# Mutating a minibinder against a YbhB/YbcL family protein

The target was a YbhB/YbcL family Raf kinase inhibitor-like protein from Eubacteriales.

Target sequence: MINNYELQVRCIGLENNDIFPLENTGRGKDISPAFEFENLSPMAKTIAITLEDIKHPLFKNFTHWVIWNIPASKNIIGAIPHGKNVGILNNAIQGIAYGWHKYAGPKPPKGKQHQYRFTIYVLDNILSLSPNSTKRKFIKAARNHILQQATVIGRFE

Starting binder sequence: DEEAARRVANRLRRLARRYGFDRKTIARSYRIVLNAFDDDAEEKLERHLDRIRSREQLQALVDLLFSQ

A model of the two together, with the target as the first chain:
């Protein structure tokens, strides 16, 4: 059972390689989507999420959102509140990216489709990492603690 | 790396001040370069900055940075 189960991630409202729901974008409500998971490791302690633009004209990977220390669970709510500490998620931490301590969804120039990648990281620990940390610092702190990883890619124009 | 990102972010900020951009736009542009920057973007962004000769050209670069 251990090691043979691949993490399965469902992003509510977004099928892989499909179009972002308007509400999850900067042209709508700009709220984070909900997620559901199957095959979480029994060692899972926390979940982290990043959102990146992978077709940005200047950057290979442009980080929109980074959040970590979400308590491991089969579900994560949508519309995660803004702020450095998210009390309803047992003080999960939102770092600094294009979204400054908050989700910031797609808002490409009209008619210019970009691709965006959610990455789910399942960790075996709770990170001691300041909310003033970027994705780079998150990855450095997390990399030896990652049990599972999965992605969902969406498009928007 | 962080030092390279800071150097490029500082260069962008100085140029934006020189061309009279508002404080909020300058701060946002600085944060984007500093916080979202990957190592592959350093040379590309420096080449763009080298070509800036007018406020309009810098505005076009800022628009690219805000293209999300």
């Amino acid at each position: 059972m251990i090691n043979n189960y691949e993490l399965q991630v469902r992003c509510i409202g977004l099928e892989n390689n499909d179009i972002f729901p308007l509400e999850n974008t900067g042209r709508g409500k700009d709220i984070s989507p909900a997620f559901e998971f199957e095959n979480l490791s029994p060692m899972a302690k926390t979940i982290a999420i990043t959102l990146e633009d992978i077709k940005h004209p200047l950057f290979k990977n442009f980080t929109h959102w980074v959040i970590w220390n979400i308590p491991a669970s089969k579900n994560i709510i949508g519309a995660i509140p803004h702020g450095k500490n998210v009390g309803i998620l047992n003080n999960a931490i939102q770092g600094i990216a294009y979204g400054w301590h908050k989700y910031a969804g797609p808002k490409p120039p009209k008619g210019k489709q970009h691709q965006y990648r959610f990455t789910i990281y399942v960790l075996d620990n709770i990170l001691s990492l300041s909310p003033n940390s970027t994705k780079r610092k998150f990855i450095k702190a997390a990399r030896n603690h990652i049990l599972q990883q999965a992605t969902v890619i969406g498009r928007f124009e | 790396d962080e030092e390279a990102a800071r150097r490029v972010a500082n260069r962008l900020r100085r140029l934006a001040r020189r061309y009279g951009f508002d404080r909020k736009t300058i701060a946002r542009s600085y944060r984007i370069v500093l916080n979202a920057f990957d190592d592959d973007a350093e040379e590309k962004l420096e080449r763009h900055l080298d070509r800036i000769r007018s406020r309009e050209q810098l505005q076009a670069l800022v628009d690219l940075l805000f293209s999300q």

All structures and outcomes here were predicted by computation, and none was checked in the laboratory.

## Glu2His/Leu64Ser/Leu65Gln

In the starting binder's fourth helix, Leu64 rested against target Pro57 and Leu58 and hydrogen-bonded through its backbone to His56, while Leu65 met target Leu58 and Phe59. Binder Glu2 only grazed target Arg136 and Lys137.

The mutant ranked far lower than the start, which remained the current lead. It could not be placed reliably on the target. Polar side chains probably suited this hydrophobic loop poorly, although no mutation could be blamed individually.

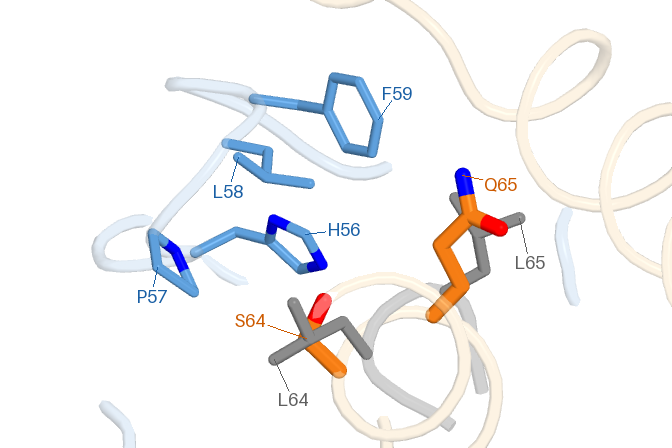
Leu65Gln and Leu64Ser beside target His56, Pro57, Leu58 and Phe59, with old side chains gray, new ones orange and target residues blue. Only one of the repeated predictions is pictured each time, with dashes for its possible hydrogen bonds; the discussion ignores those that don't recur across predictions.

## Arg31Leu/Gln68His

Binder Arg31, in helix 2, lay against target Trp100. The binder's terminal Gln68 touched target Phe62, His64 and Tyr98, hydrogen-bonding to Tyr98 and, through its backbone, to Lys107 and Tyr116.

The prediction was essentially a tie, and neither mutation was kept. Leucine still reached Trp100, and histidine preserved the backbone bonds and the contacts with Phe62 and Tyr98. Hydrogen bonds to Tyr98 from binder positions 28 and 68 disappeared, suggesting that they were dispensable.

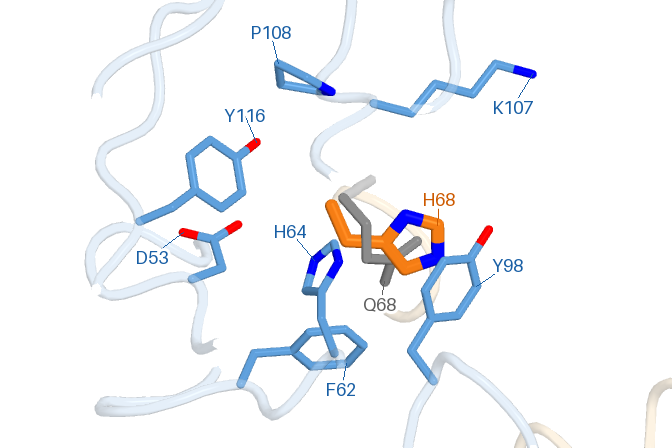
Gln68His among target residues including Phe62, His64, Tyr98 and Lys107.

## Arg31Ile

Binder Arg31, the neighbor of target Trp100, was next changed alone.

This mutant ranked about level with the current lead and was set aside. Isoleucine maintained the Trp100 contact, so the ring apparently needed only some hydrocarbon nearby. A new salt bridge between binder Asp39 and target Arg136 brought no net gain.

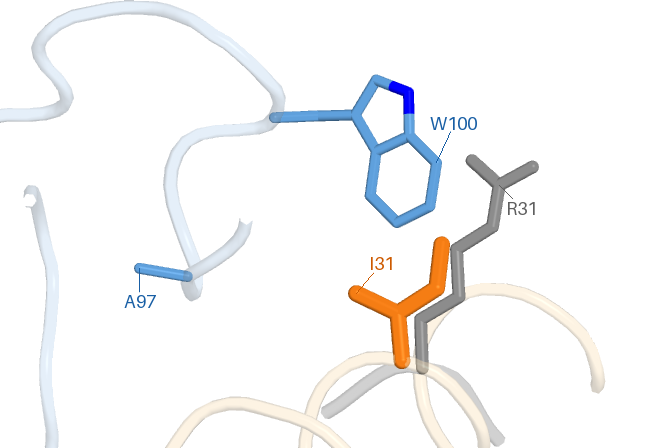
Arg31Ile beside target Ala97 and Trp100.

## Phe37Leu

Binder Phe37, in the loop after helix 2, engaged the target through a backbone hydrogen bond to Arg136.

Leucine came out ahead in the prediction and was carried forward. It kept that bond and reached target Phe59 and Phe62. Nearby, binder Ala36 and Asp38 gained hydrogen bonds to target Thr63 and Asn61, respectively, and binder Asp39 paired with target Arg136. The smaller side chain may have let the loop settle closer.

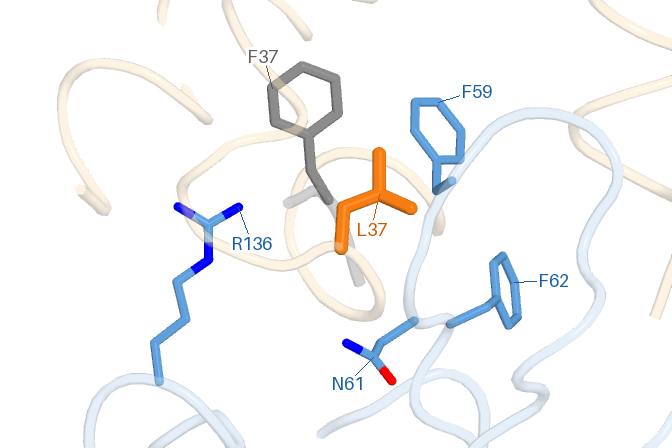
Phe37Leu with target Phe59, Asn61, Phe62 and Arg136.

## Ala36Gln

At the end of helix 2, binder Ala36 touched target Phe62 and Tyr98 and shared a backbone hydrogen bond with Thr63.

The mutant outperformed the current lead in silico and replaced it. Glutamine lay against target Phe59 and Phe62 and hydrogen-bonded to the Thr63 backbone. Binder Ile32 also reached Phe59, while binder Leu37 lost its aromatic contacts. Glutamine plausibly fitted because it combines a hydrocarbon stem with a polar tip.

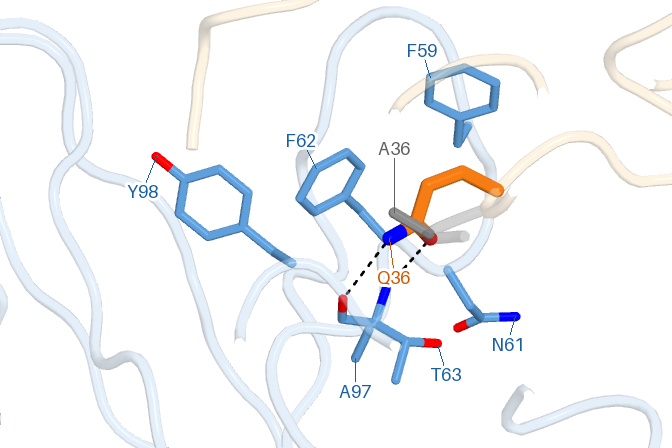
Ala36Gln among target residues including Phe59, Phe62, Thr63 and Tyr98.

## Glu2Tyr/Gln36Met

Binder Glu2 now formed a salt bridge with target Lys137, while binder Gln36 engaged target Phe59, Phe62 and Thr63.

Changing both left the mutant far behind in the prediction, and it was dropped. Tyrosine merely brushed target Arg136, and methionine found no stable contact. Losing glutamine's hydrogen-bonding amide was a plausible cause, but so was losing the salt bridge.

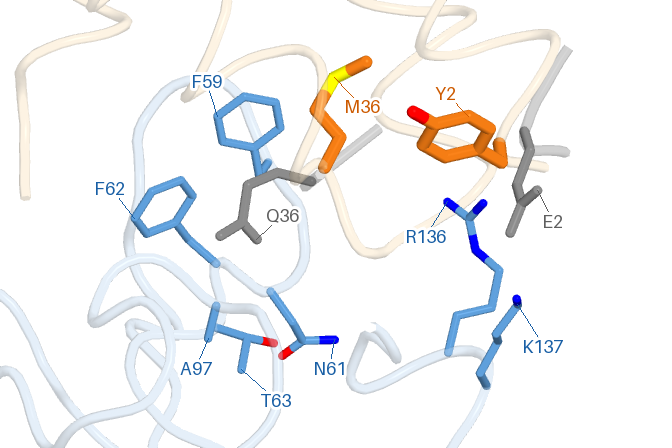
Gln36Met and Glu2Tyr with target residues including Phe62, Thr63, Arg136 and Lys137.

## Asn35Tyr/Gln68Ile

Binder Asn35, in helix 2, touched target Ile96. Binder Gln68 still sat among target Phe62, His64 and Tyr98.

The pair ranked higher, giving a new current lead. Tyrosine spanned target Ile96 and Trp100. Isoleucine gave up the hydrogen bond to Tyr98 but stayed against that ring and Phe62, retaining backbone bonds to target His64, Lys107 and Tyr116. Greater hydrophobic burial probably helped, though the contributions could not be separated.

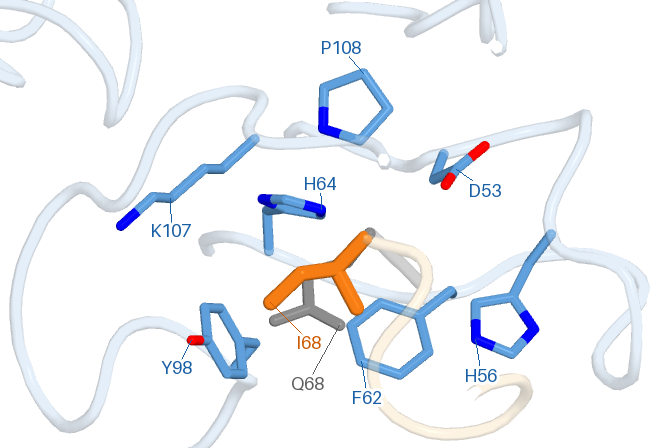
Gln68Ile among target residues including Phe62, His64, Tyr98 and Lys107.

## Ile68Met

The binder's new Ile68, lying against target Phe62 and Tyr98, was exchanged for the more flexible methionine.

The ranking hardly moved, so isoleucine stayed. Methionine reproduced both the ring contacts and the backbone bonds, suggesting that exact side-chain shape mattered little here.

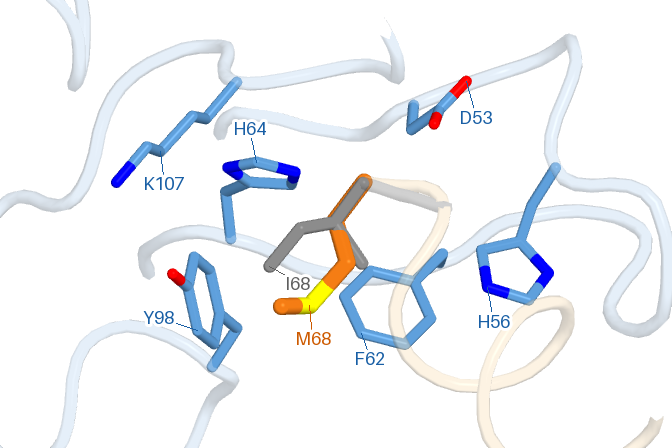
Ile68Met with target residues including Phe62, His64 and Tyr98.

## Leu64Ala

Binder Leu64 contacted target Pro57 and Leu58, with its backbone bonded to His56.

Alanine performed on a par with leucine in silico and was not adopted. It retained these interactions, and binder Leu61 came into contact with target Leu58, perhaps compensating. This tolerance hinted that Leu65Gln had been costlier than Leu64Ser in the first mutant, although serine is more polar than alanine.

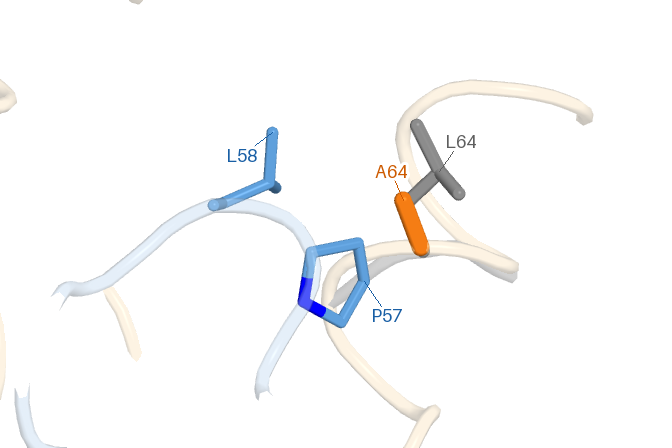
Leu64Ala beside target Pro57 and Leu58.

## Arg28Thr/Tyr35Phe/Leu65Ser

Binder Arg28, in helix 2, touched and hydrogen-bonded to target Tyr98. Binder Tyr35 covered target Ile96 and Trp100, and binder Leu65 covered target Leu58 and Phe59.

This combination underperformed badly in silico and was discarded. With no dependable binding arrangement predicted, there were no new contacts to interpret. A polar residue at position 65 was again a suspect, but the other mutations may have contributed.

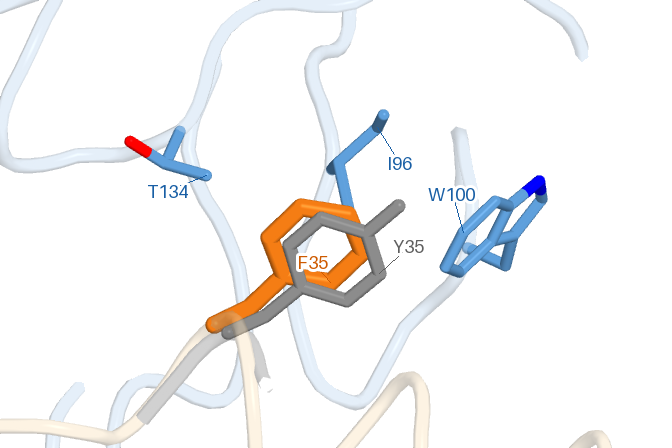
Tyr35Phe with target Ile96, Trp100 and Thr134.

## Ile32Leu/Asp38Asn/Ala41Lys

Binder Ile32, in helix 2, met target Phe59 and Phe62. The binder's loop residue Asp38 hydrogen-bonded to the backbone of target Lys60, and its Ala41, in helix 3, touched target Phe59.

The mutant ranked far lower, leaving the current lead in place. Leucine lost Phe59 and asparagine lost the Lys60 bond, while lysine still contacted Phe59. Altered branching, a weaker hydrogen-bond acceptor or a bulky charge beside the ring could each have hurt.

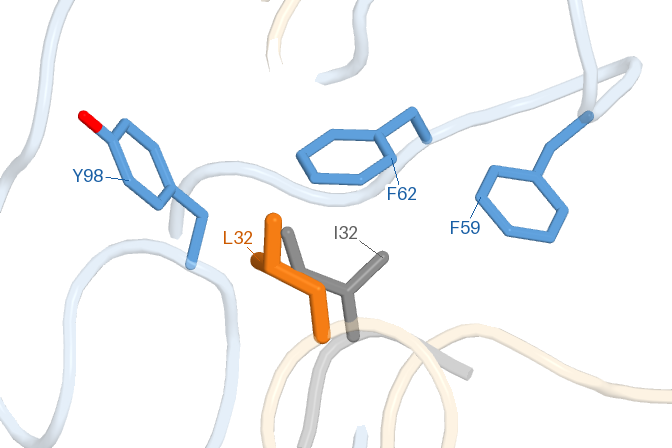
Ile32Leu beside target Phe59, Phe62 and Tyr98.

## Arg28Glu/Asp40Gln/Leu45Ile

Binder Arg28 still engaged target Tyr98. In the binder's third helix, Asp40 and Leu45 only skimmed target Lys60 and Leu58, respectively.

This mutant came out ahead in the prediction and became the current lead. Isoleucine settled against target Leu58 and Phe59, and binder Lys44 gained contact with Leu58 and a hydrogen bond to the target's Pro57 backbone. Glutamate made no lasting contact, and glutamine stayed peripheral. A closer fit of helix 3 seemed the likeliest explanation, but Leu45Ile was never tested alone.

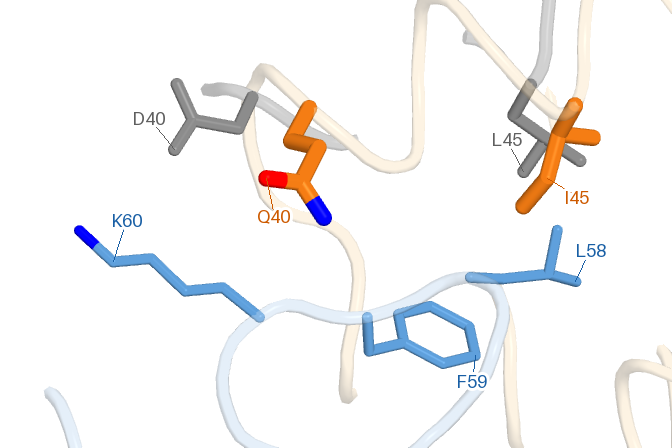
Leu45Ile and Asp40Gln near target Leu58, Phe59 and Lys60.

## Tyr35Ser/Ser67Arg

Binder Tyr35 now contacted target Ile96, Trp100 and Thr134. Ser67, in the binder's tail, touched target Pro57 and Pro109 and hydrogen-bonded to His114.

The prediction put this pair far behind, and neither was kept. The new serine touched target Ala97 and Trp100 but missed Ile96 and Thr134, while arginine kept the proline contacts without the His114 bond. Reduced hydrophobic coverage, crowding at the tail or both may have been responsible.

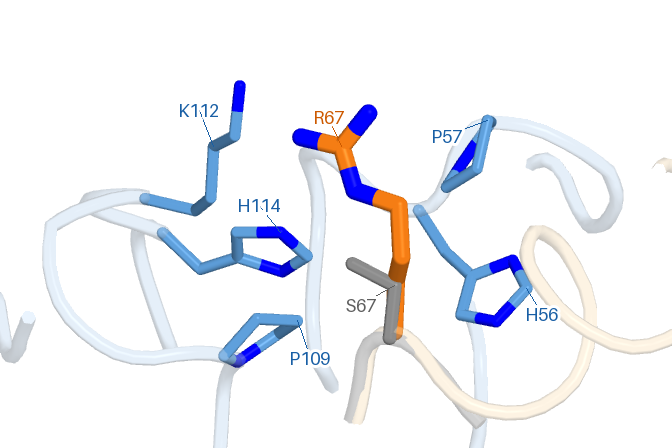
Ser67Arg among target His56, Pro57, Pro109, Lys112 and His114.

## Ile32Leu/Leu65Trp

Binder Ile32 lay against target Phe59, Phe62 and Tyr98. Binder Leu65 met target Leu58 and Phe59 and made a backbone hydrogen bond to His56.

The mutant ranked far below the current lead and was rejected. Both positions lost Phe59, and tryptophan also lost the His56 bond. Leucine at position 32 had missed Phe59 before, suggesting that isoleucine's branching fitted better, though either mutation could explain the drop.

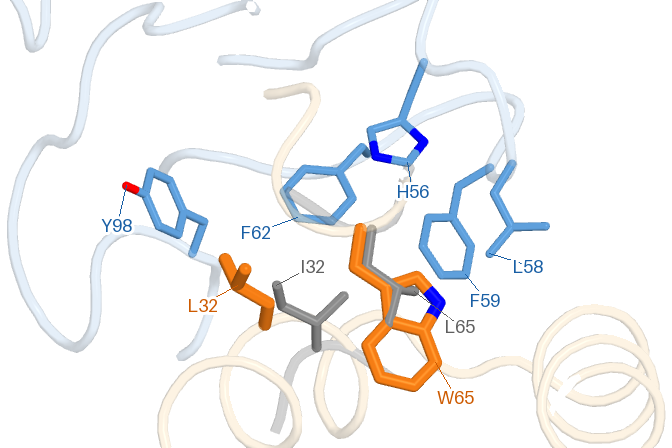
Leu65Trp and Ile32Leu with target His56, Leu58, Phe59, Phe62 and Tyr98.

## Leu65Trp

Binder Leu65, against target Leu58 and Phe59, was then mutated by itself.

Tryptophan alone underperformed by a wide margin in silico, so leucine stayed. It touched both residues but lost the backbone bond to target His56. Binder Ile32 slipped off target Phe59, and binder Asp38 and Lys44 lost their hydrogen bonds to the target backbone. The large ring probably pushed the surrounding interface out of position.

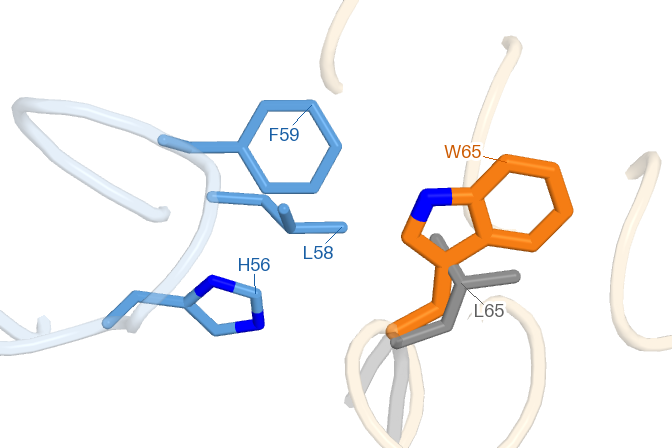
Leu65Trp beside target His56, Leu58 and Phe59.

## Ala41Ser/Lys44His/Ile45Val

Along binder helix 3, Ala41 touched target Phe59, Lys44 engaged target Pro57 and Leu58, and Ile45 met target Leu58 and Phe59.

The mutant ranked lower and was not retained. Serine kept its contact, histidine kept Leu58 but lost the Pro57 hydrogen bond, and valine scarcely reached Phe59. Binder Asp38 also lost its bond to target Lys60. Together, the mutations probably loosened this helix's modelled fit.

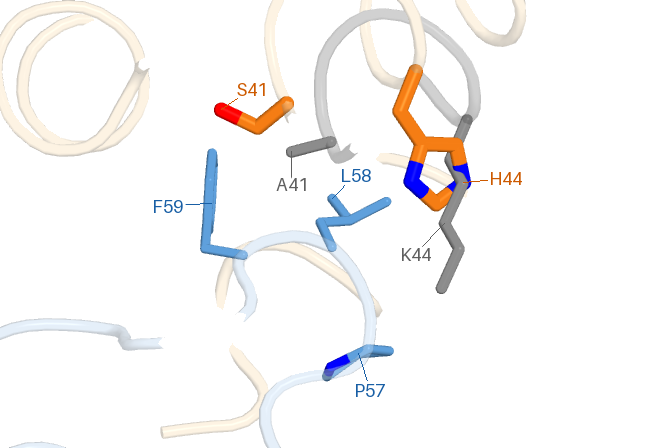
Lys44His and Ala41Ser beside target Pro57, Leu58 and Phe59.

## The final design

The best design overall was Arg28Glu/Asn35Tyr/Ala36Gln/Phe37Leu/Asp40Gln/Leu45Ile/Gln68Ile. It ranked far higher than the start, and its interface was predicted with confidence.

Final binder sequence: DEEAARRVANRLRRLARRYGFDRKTIAESYRIVLYQLDDQAEEKIERHLDRIRSREQLQALVDLLFSI

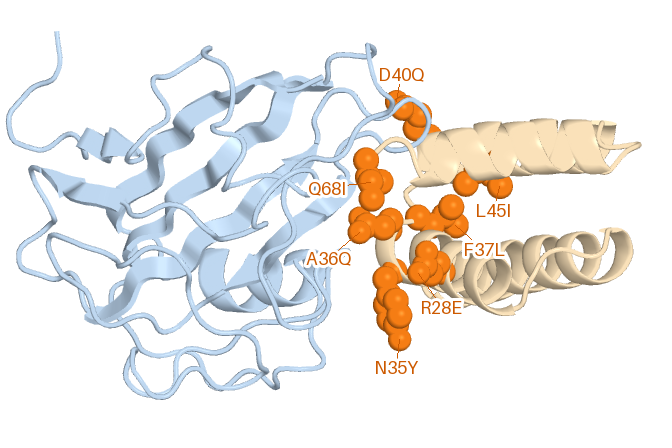
The final complex, with the target pale blue, the binder pale orange and side chains that differ from the start as orange spheres.

## What this target wants from a binder

The predictions favored closely fitted aliphatic side chains around target Leu58, Phe59 and Phe62, supplied by binder Ile32, Ile45 and Leu65. Single mutations supported glutamine over alanine at binder position 36, where it bonded to the target's Thr63 backbone, and leucine over phenylalanine at 37. Tyrosine at 35, covering target Ile96 and Trp100, was favored in combination with another mutation.

Polar contacts surrounded this core, with binder Asp38, Lys44 and Ser67 bonding to the target's Lys60 backbone, Pro57 backbone and His114, respectively. Binder positions 31 and 64 tolerated the nonpolar replacements tried, and 68 accepted isoleucine or methionine with its backbone bonds intact.

The clearest thing to avoid was tryptophan's bulk at binder position 65. Polar residues there, leucine at 32, serine at 35, methionine at 36, arginine at 67 and valine at 45 also appeared in lower-ranking designs, though always alongside other mutations. Overall, the predictions favored hydrophobic side chains sized to cover the target's loops while preserving the neighboring hydrogen bonds.